# Nanobody mutations against an AMMECR1 domain-containing protein

The target is an AMMECR1 domain-containing protein from Candidatus Andersenbacteria.

Target sequence: MSGLYGKIAKQAAEHYAKTGEYLALSIPLPQELLRQKACYVIIGEEPGHHLRAMHGSPLPSMPNLAQEIIRNTVEAIIQQGVQIRPIDAAQYTYTVGVLGFMERITSREHLMPMVYGLYVRSDTNKSAALLPRRVGIETADEQIATAIREAKIDPHHEVVTMYRFPVMFYGS

Starting nanobody, numbered sequentially rather than by an antibody scheme: QVQLVESGGGLVQPRGSLRLSCAASGFTVSTYGMSWYRQAPGKEREMVSTILRNDGITNYSDSVKGRFTISRDNAKNTVYLHMNSLKPEDTAVYYCNAGRGYNGPWGQGTQVTVSS

Computed backbone of the complex, before any changes:
Amino acid sequence: MSGLYGKIAKQAAEHYAKTGEYLALSIPLPQELLRQKACYVIIGEEPGHHLRAMHGSPLPSMPNLAQEIIRNTVEAIIQQGVQIRPIDAAQYTYTVGVLGFMERITSREHLMPMVYGLYVRSDTNKSAALLPRRVGIETADEQIATAIREAKIDPHHEVVTMYRFPVMFYGS
Amino acid sequence: QVQLVESGGGLVQPRGSLRLSCAASGFTVSTYGMSWYRQAPGKEREMVSTILRNDGITNYSDSVKGRFTISRDNAKNTVYLHMNSLKPEDTAVYYCNAGRGYNGPWGQGTQVTVSS
């Protein structure tokens, strides 16, 4: 789905590639951008929308969604350790995954990896989040196993709490 | 060019039935998970049904279980949503989506209105 969120991510990436600075958006912002929402920004490369970089978190950490998108776009670029030229930034694809309500679950039967992300936490403060539609993950068992592995949780010795969350994806 | 086109929406009486179609071009529907979503006025878009690519396992939201059936016709490159026992609460724009990467294609939607 194309929309404002993906366009903001693209603008943020292009601006950062050109100036090394975070994008500042003009006021007034549309009301949907003023909400506090968690998101992930996914940077892809044509052809085939090959994953180039991704950053986000399951909980919001910025005052509003606009700032969350801008920060996560820049963090995705920085964490890949690859300097992006302005011409390259213009050629990438930008997808913003906006998270809905995070719901605790007690059964794998509530997992639908094509629709819901999975957030796991341990009683030892380990955690990982997986977005829906992750390549190579089709079943609940695959999603759980991957999340536990990425969180570095030992399920035989640590208590695991699981949450599902819907995500809506917006392209540029 | 990759495209999804929904059709089959309309005005229907309560307890009525409709069949929605999602015709795909530019890719083969059997190679991806396919989904129906809906969005009622003032509400966020929500999942209605999915069909997985490999074994064709289907899933439904609790609100439509037992009333709606998703199916796939590979020869026509089309996904269907058979809607039975329709309620006013089913009034929404219905969207088809392919699990082709995170940014998978969406159709423009088809309006379903169930009179109250």

None of these binders has been made or assayed, so every structure and every effect on binding is a prediction.

## CDR3 and its neighboring loops

Round 1 applies G101W to the starting design, which serves as the baseline. This CDR3 glycine only grazes target R133. The mutation is predicted to weaken binding greatly, and the variant cannot be placed reliably on the target. Glycine takes little room and permits backbone angles that other residues resist, so tryptophan may crowd the site or reshape the loop.

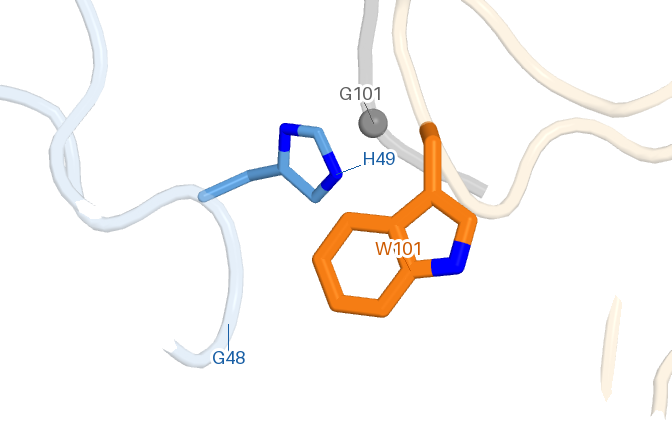
G101W with target G48 and H49, showing the old side chain in gray, the new one in orange and target residues in blue. Each close-up shows one of several predicted models, with close polar atoms joined by dashes; the description keeps to bonds found in a majority of the models.

Round 2 combines T31D/L52F/G99S. T31 in CDR1 has no consistent partner, L52 in CDR2 brushes target M114 and E138, and G99 in CDR3 lightly touches target M114 and R133. The variant scores far below the baseline, with no dependable binding mode. A new charge, a larger ring and a hydroxyl arrive together, and their effects cannot be separated.

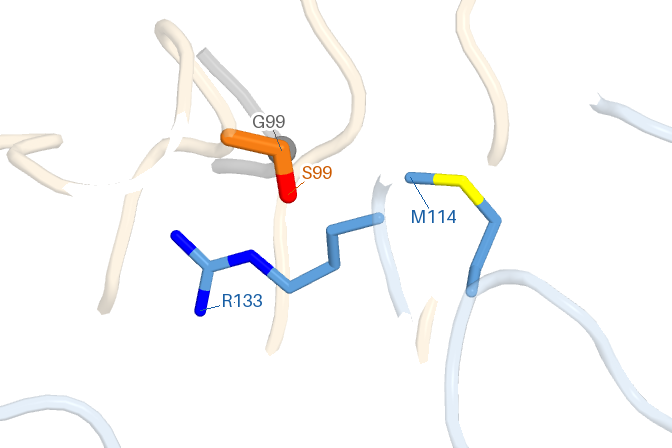
G99S with target M114 and R133.

Round 3 tries N54I/R100F/G101N. N54 in CDR2 makes marginal contact with target E138, R100 in CDR3 has no lasting contact, and G101 sits at the edge of target R133. This set is computed to be strongly unfavorable, and the complex becomes uncertain. Losing G101 could be enough, as in round 1, though the two new hydrophobic side chains may contribute.

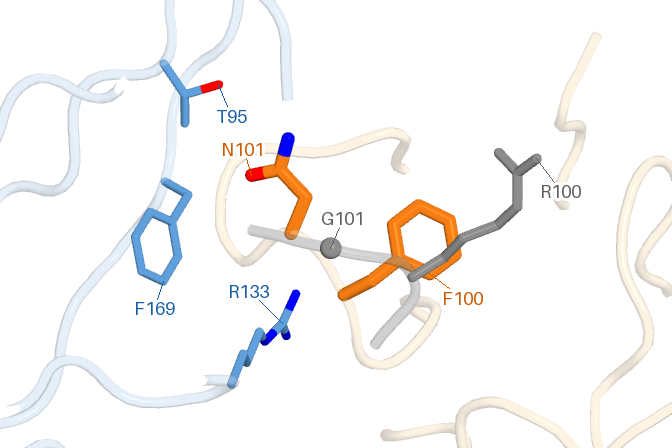
R100F/G101N with target T95, R133 and F169, the variant overlaid on the baseline pose.

## CDR2 and the CDR3 glycines

Round 4 makes I57A, at a CDR2 residue that does not consistently reach the target. Predicted binding is essentially unchanged, and the baseline keeps I57. A57 finds no partner either, which suggests that this side chain matters little to the interface. Elsewhere, binder N103 gains contact with target F169, while the salt bridge from binder E44 to target R35 disappears.

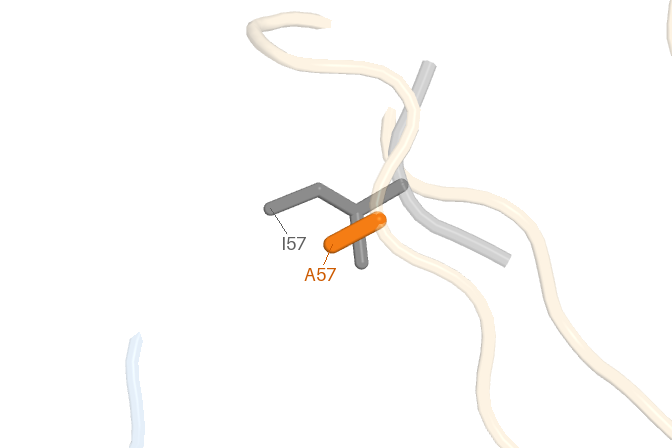
I57A, with no target residue near enough to be drawn.

Round 5 replaces three CDR3 glycines through G99A/G101L/G104E. All lie lightly against target R133, with G99 also near target M114 and G104 near target M1. The combination is expected to reduce affinity sharply, and no trustworthy pose emerges. The loop may need at least one of these glycines to adopt its bound shape.

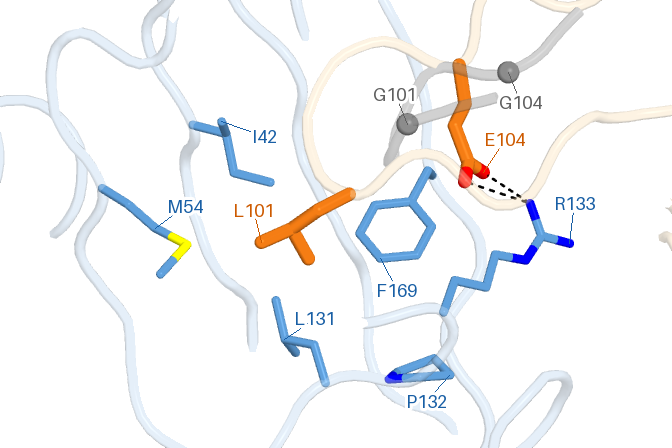
G101L/G104E with target I42, M54, L131, P132, R133 and F169.

In round 6 the mutations are M34A/L52Y/N59Y. M34 in CDR1 skims target M114, L52 skims target M114 and E138, and N59 in CDR2 rests against target M112. The variant is predicted to bind much worse, and its placement is unresolved. Two tyrosines may be too bulky here. Alternatively, since residue 34 usually points into a nanobody's core, shortening it may unsettle CDR1.

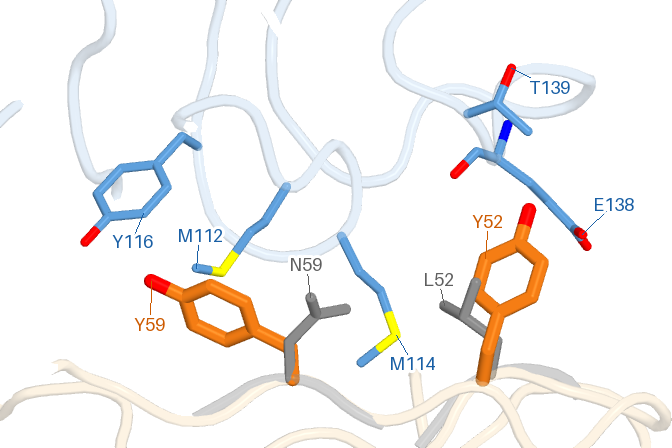
L52Y/N59Y with target M112, M114, Y116, E138 and T139, the variant superimposed on the baseline pose.

## CDR3 beside target M114, R133 and F169

Round 7 takes G99A alone, adding a methyl group where the glycine only brushes target M114 and R133. It scores far above the baseline, and G99A is carried forward in the new one. A99 now sits firmly against both target residues, while binder N103 trades target T95 for F169. The methyl probably fills a small gap between the methionine and the arginine, and it may also steady the loop. The result points to G101L, G104E or both as the trouble in round 5.

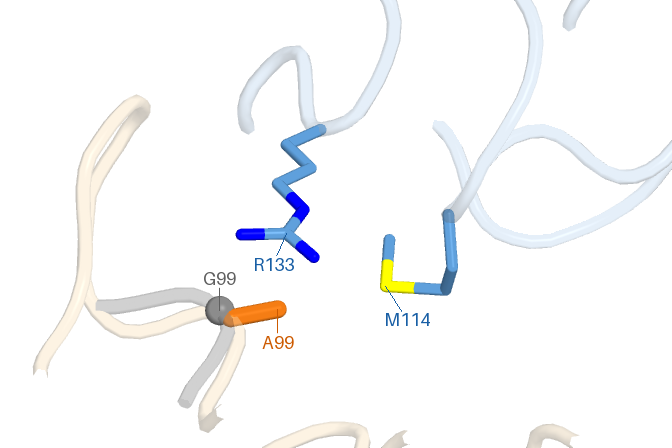
G99A with target M114 and R133.

Round 8 changes the same position with A99E, replacing the methyl that lies against target M114 and R133. The mutation is computed to be highly unfavorable, so A99 stays. E99 still contacts both residues but forms no salt bridge with R133, and binder N103 shifts back from target F169 to T95. The likely cost is a larger, charged group lodged without a partner in a space that suits a methyl.

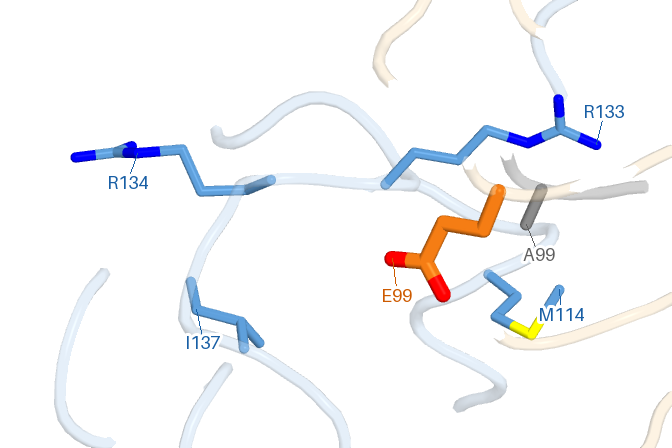
A99E with target M114, R133, R134 and I137.

Round 9 introduces S35T/G101K/Y102L. S35 in CDR1 and G101 have only slight contact with target R133. Y102 in CDR3 nestles among target I42, L131, R133 and F169, and its backbone hydrogen-bonds to R133. The trio is predicted to weaken binding severely, leaving no credible pose. Leucine may not cover what the ring covers, and lysine both removes G101 and puts positive charge near an arginine, so there are several suspects.

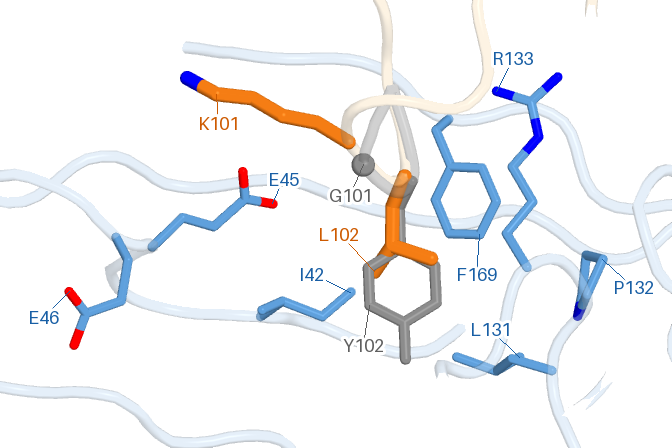
G101K/Y102L with target I42, E45, E46, L131, P132, R133 and F169.

Round 10 brings N59I/N103M/G104E. N59 leans on target M112, N103 in CDR3 leans on target F169, and G104 just reaches target R133. The variant scores far below the baseline and has no well-defined position on the target. G104E also appears in round 5, which raises the possibility that the loop needs this glycine, but the mutation is never tried alone.

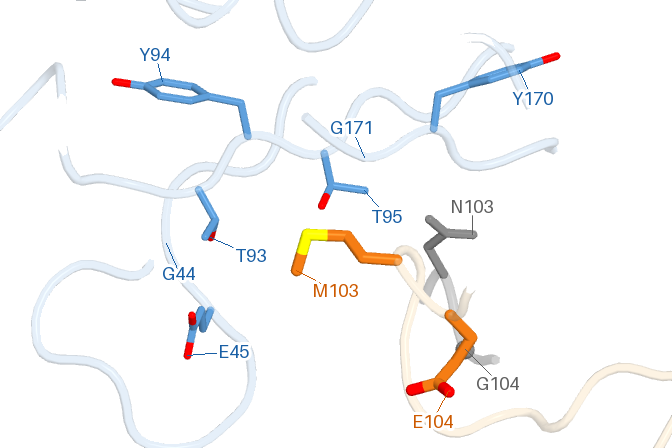
N103M/G104E with target G44, E45, T93, Y94, T95, Y170 and G171, the variant overlaid on the baseline pose.

## CDR1 and CDR2 near target M114 and E138

Round 11 applies S35A/R53H/D55G. S35 grazes target R133, R53 in CDR2 forms a salt bridge with target E138, and nearby D55 has no regular partner. Together they are expected to enhance affinity, and all three enter the baseline alongside G99A. H53 holds E138 through a hydrogen bond, A35 lightly touches target M114, G55 stays clear of the target, and binder N103 adds contact with target Y170. Glycine may relax the CDR2 turn, or removing the aspartate may ease repulsion from E138. No single mutation can be credited, but the salt bridge appears dispensable in this combination.

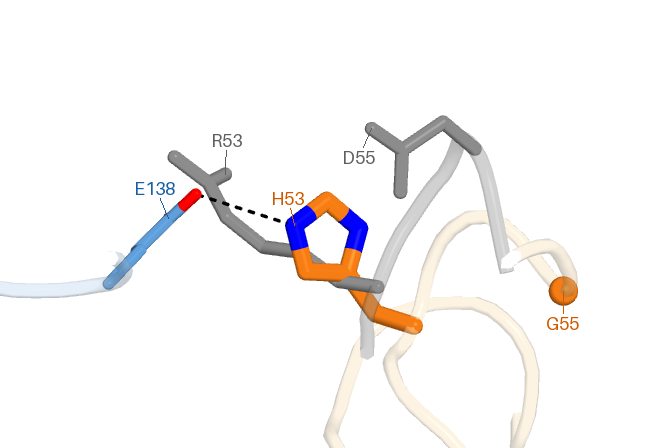
R53H/D55G with target E138.

Round 12 tries G33L/H53N/G101L. G33 in CDR1 brushes target M114, H53 makes the hydrogen bond to target E138, and G101 borders target R133. The variant is predicted to bind far worse, and its docking is unreliable. Asparagine can donate hydrogen bonds but may fall short of E138, and two glycines give way to bulky leucines. The loss of G101 again offers a plausible explanation.

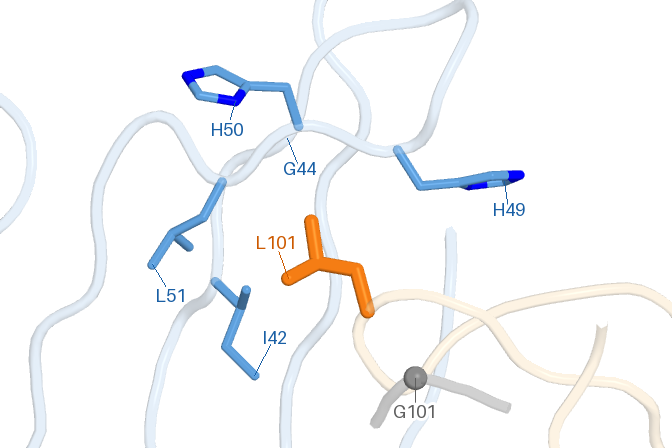
G101L with target I42, G44, H49, H50 and L51.

## The residues around target R133

Round 13 makes Y102D, at the ring that spans target I42, L131, R133 and F169 and whose backbone bonds to R133. The mutation is expected to reduce affinity drastically, and no convincing complex is found. Although aspartate could in principle pair with arginine, this patch is largely hydrophobic, and a short charged side chain probably leaves it uncovered.

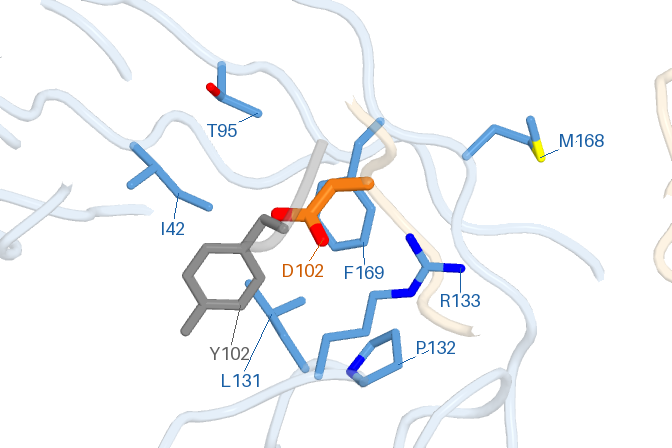
Y102D with target I42, T95, L131, P132, R133, M168 and F169, the variant superimposed on the baseline pose.

Round 14 combines G33I/M34D/N97D. G33 and M34 make faint contact with target M114, while N97 in CDR3 hydrogen-bonds to target R133. The set is computed to be very unfavorable, and the pose is left in doubt. Any attraction between D97 and R133 is not enough to rescue it. Isoleucine may crowd M114, and an aspartate at the normally buried position 34 may disturb the nanobody's fold.

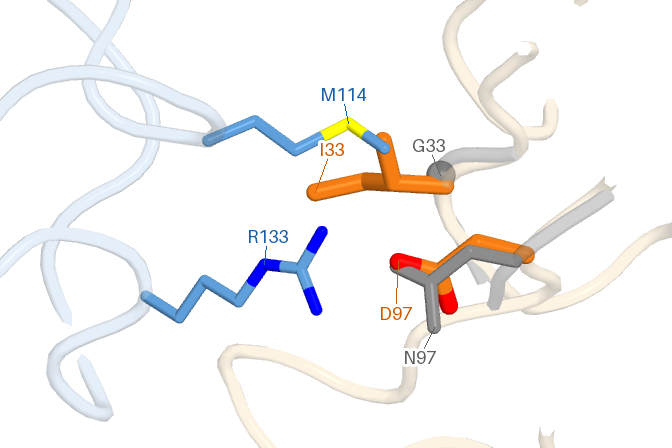
G33I/N97D with target M114 and R133, the variant overlaid on the baseline pose.

Round 15 applies Y102S, exchanging the side chain that lies among target I42, L131, R133 and F169. It scores far below the baseline, again without a secure placement. Serine is neutral and retains a hydroxyl, so charge alone is unlikely to explain round 13. Aspartate, serine and the leucine of round 9 all lack the broad aromatic surface that this patch seems to need.

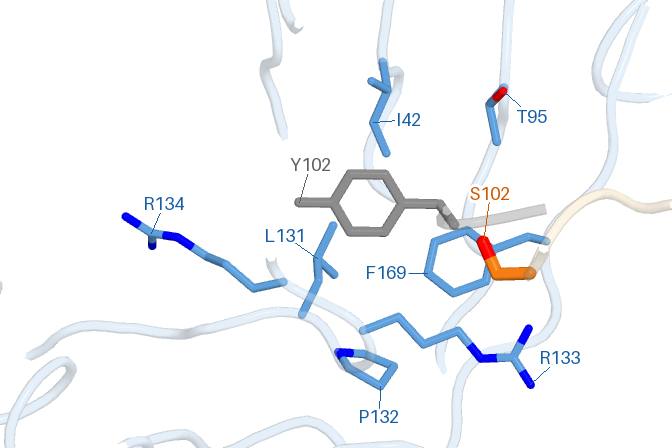
Y102S with target I42, T95, L131, P132, R133, R134 and F169, the variant superimposed on the baseline pose.

## The whole interface

The best design is the round 11 baseline, which carries S35A/R53H/D55G/G99A. It is predicted to bind far better than the starting nanobody, and its interface is modelled with confidence.

Its sequence: QVQLVESGGGLVQPRGSLRLSCAASGFTVSTYGMAWYRQAPGKEREMVSTILHNGGITNYSDSVKGRFTISRDNAKNTVYLHMNSLKPEDTAVYYCNAARGYNGPWGQGTQVTVSS

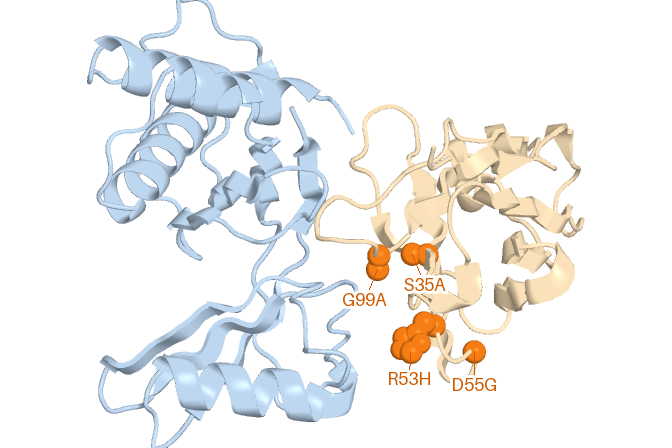
The complete complex, with the target in pale blue, the binder in pale orange and side chains that differ from the start as orange spheres.

## What this target wants

The predictions favor a CDR3 fitted closely around target R133. Binder Y102 supplies an aromatic ring against target I42, L131, R133 and F169, and both its backbone and binder N97 hydrogen-bond to R133. Binder position 99 does best with a small nonpolar side chain, with alanine against target M114 and R133 outscoring both glycine and glutamate. Binder N103 extends the contact to target F169 and Y170.

In CDR2, the favored design offers target E138 a hydrogen bond from H53, accompanied by the small residues G55 and, in CDR1, A35. Binder T50 and N59 meet target M114 and M112. The framework also takes part, with binder R45 against target M1 and M168, W106 against M168, M47 against V115, and E44 paired with target R35. These framework residues are never mutated, so their importance is untested.

The predictions argue most directly against small polar residues at binder position 102, glutamate at 99 and tryptophan at 101. Every variant lacking G101 fares much worse, so that glycine is best kept. Enlarging binder G33, L52 or G104 and replacing M34 also look risky, although that evidence comes only from combined mutations.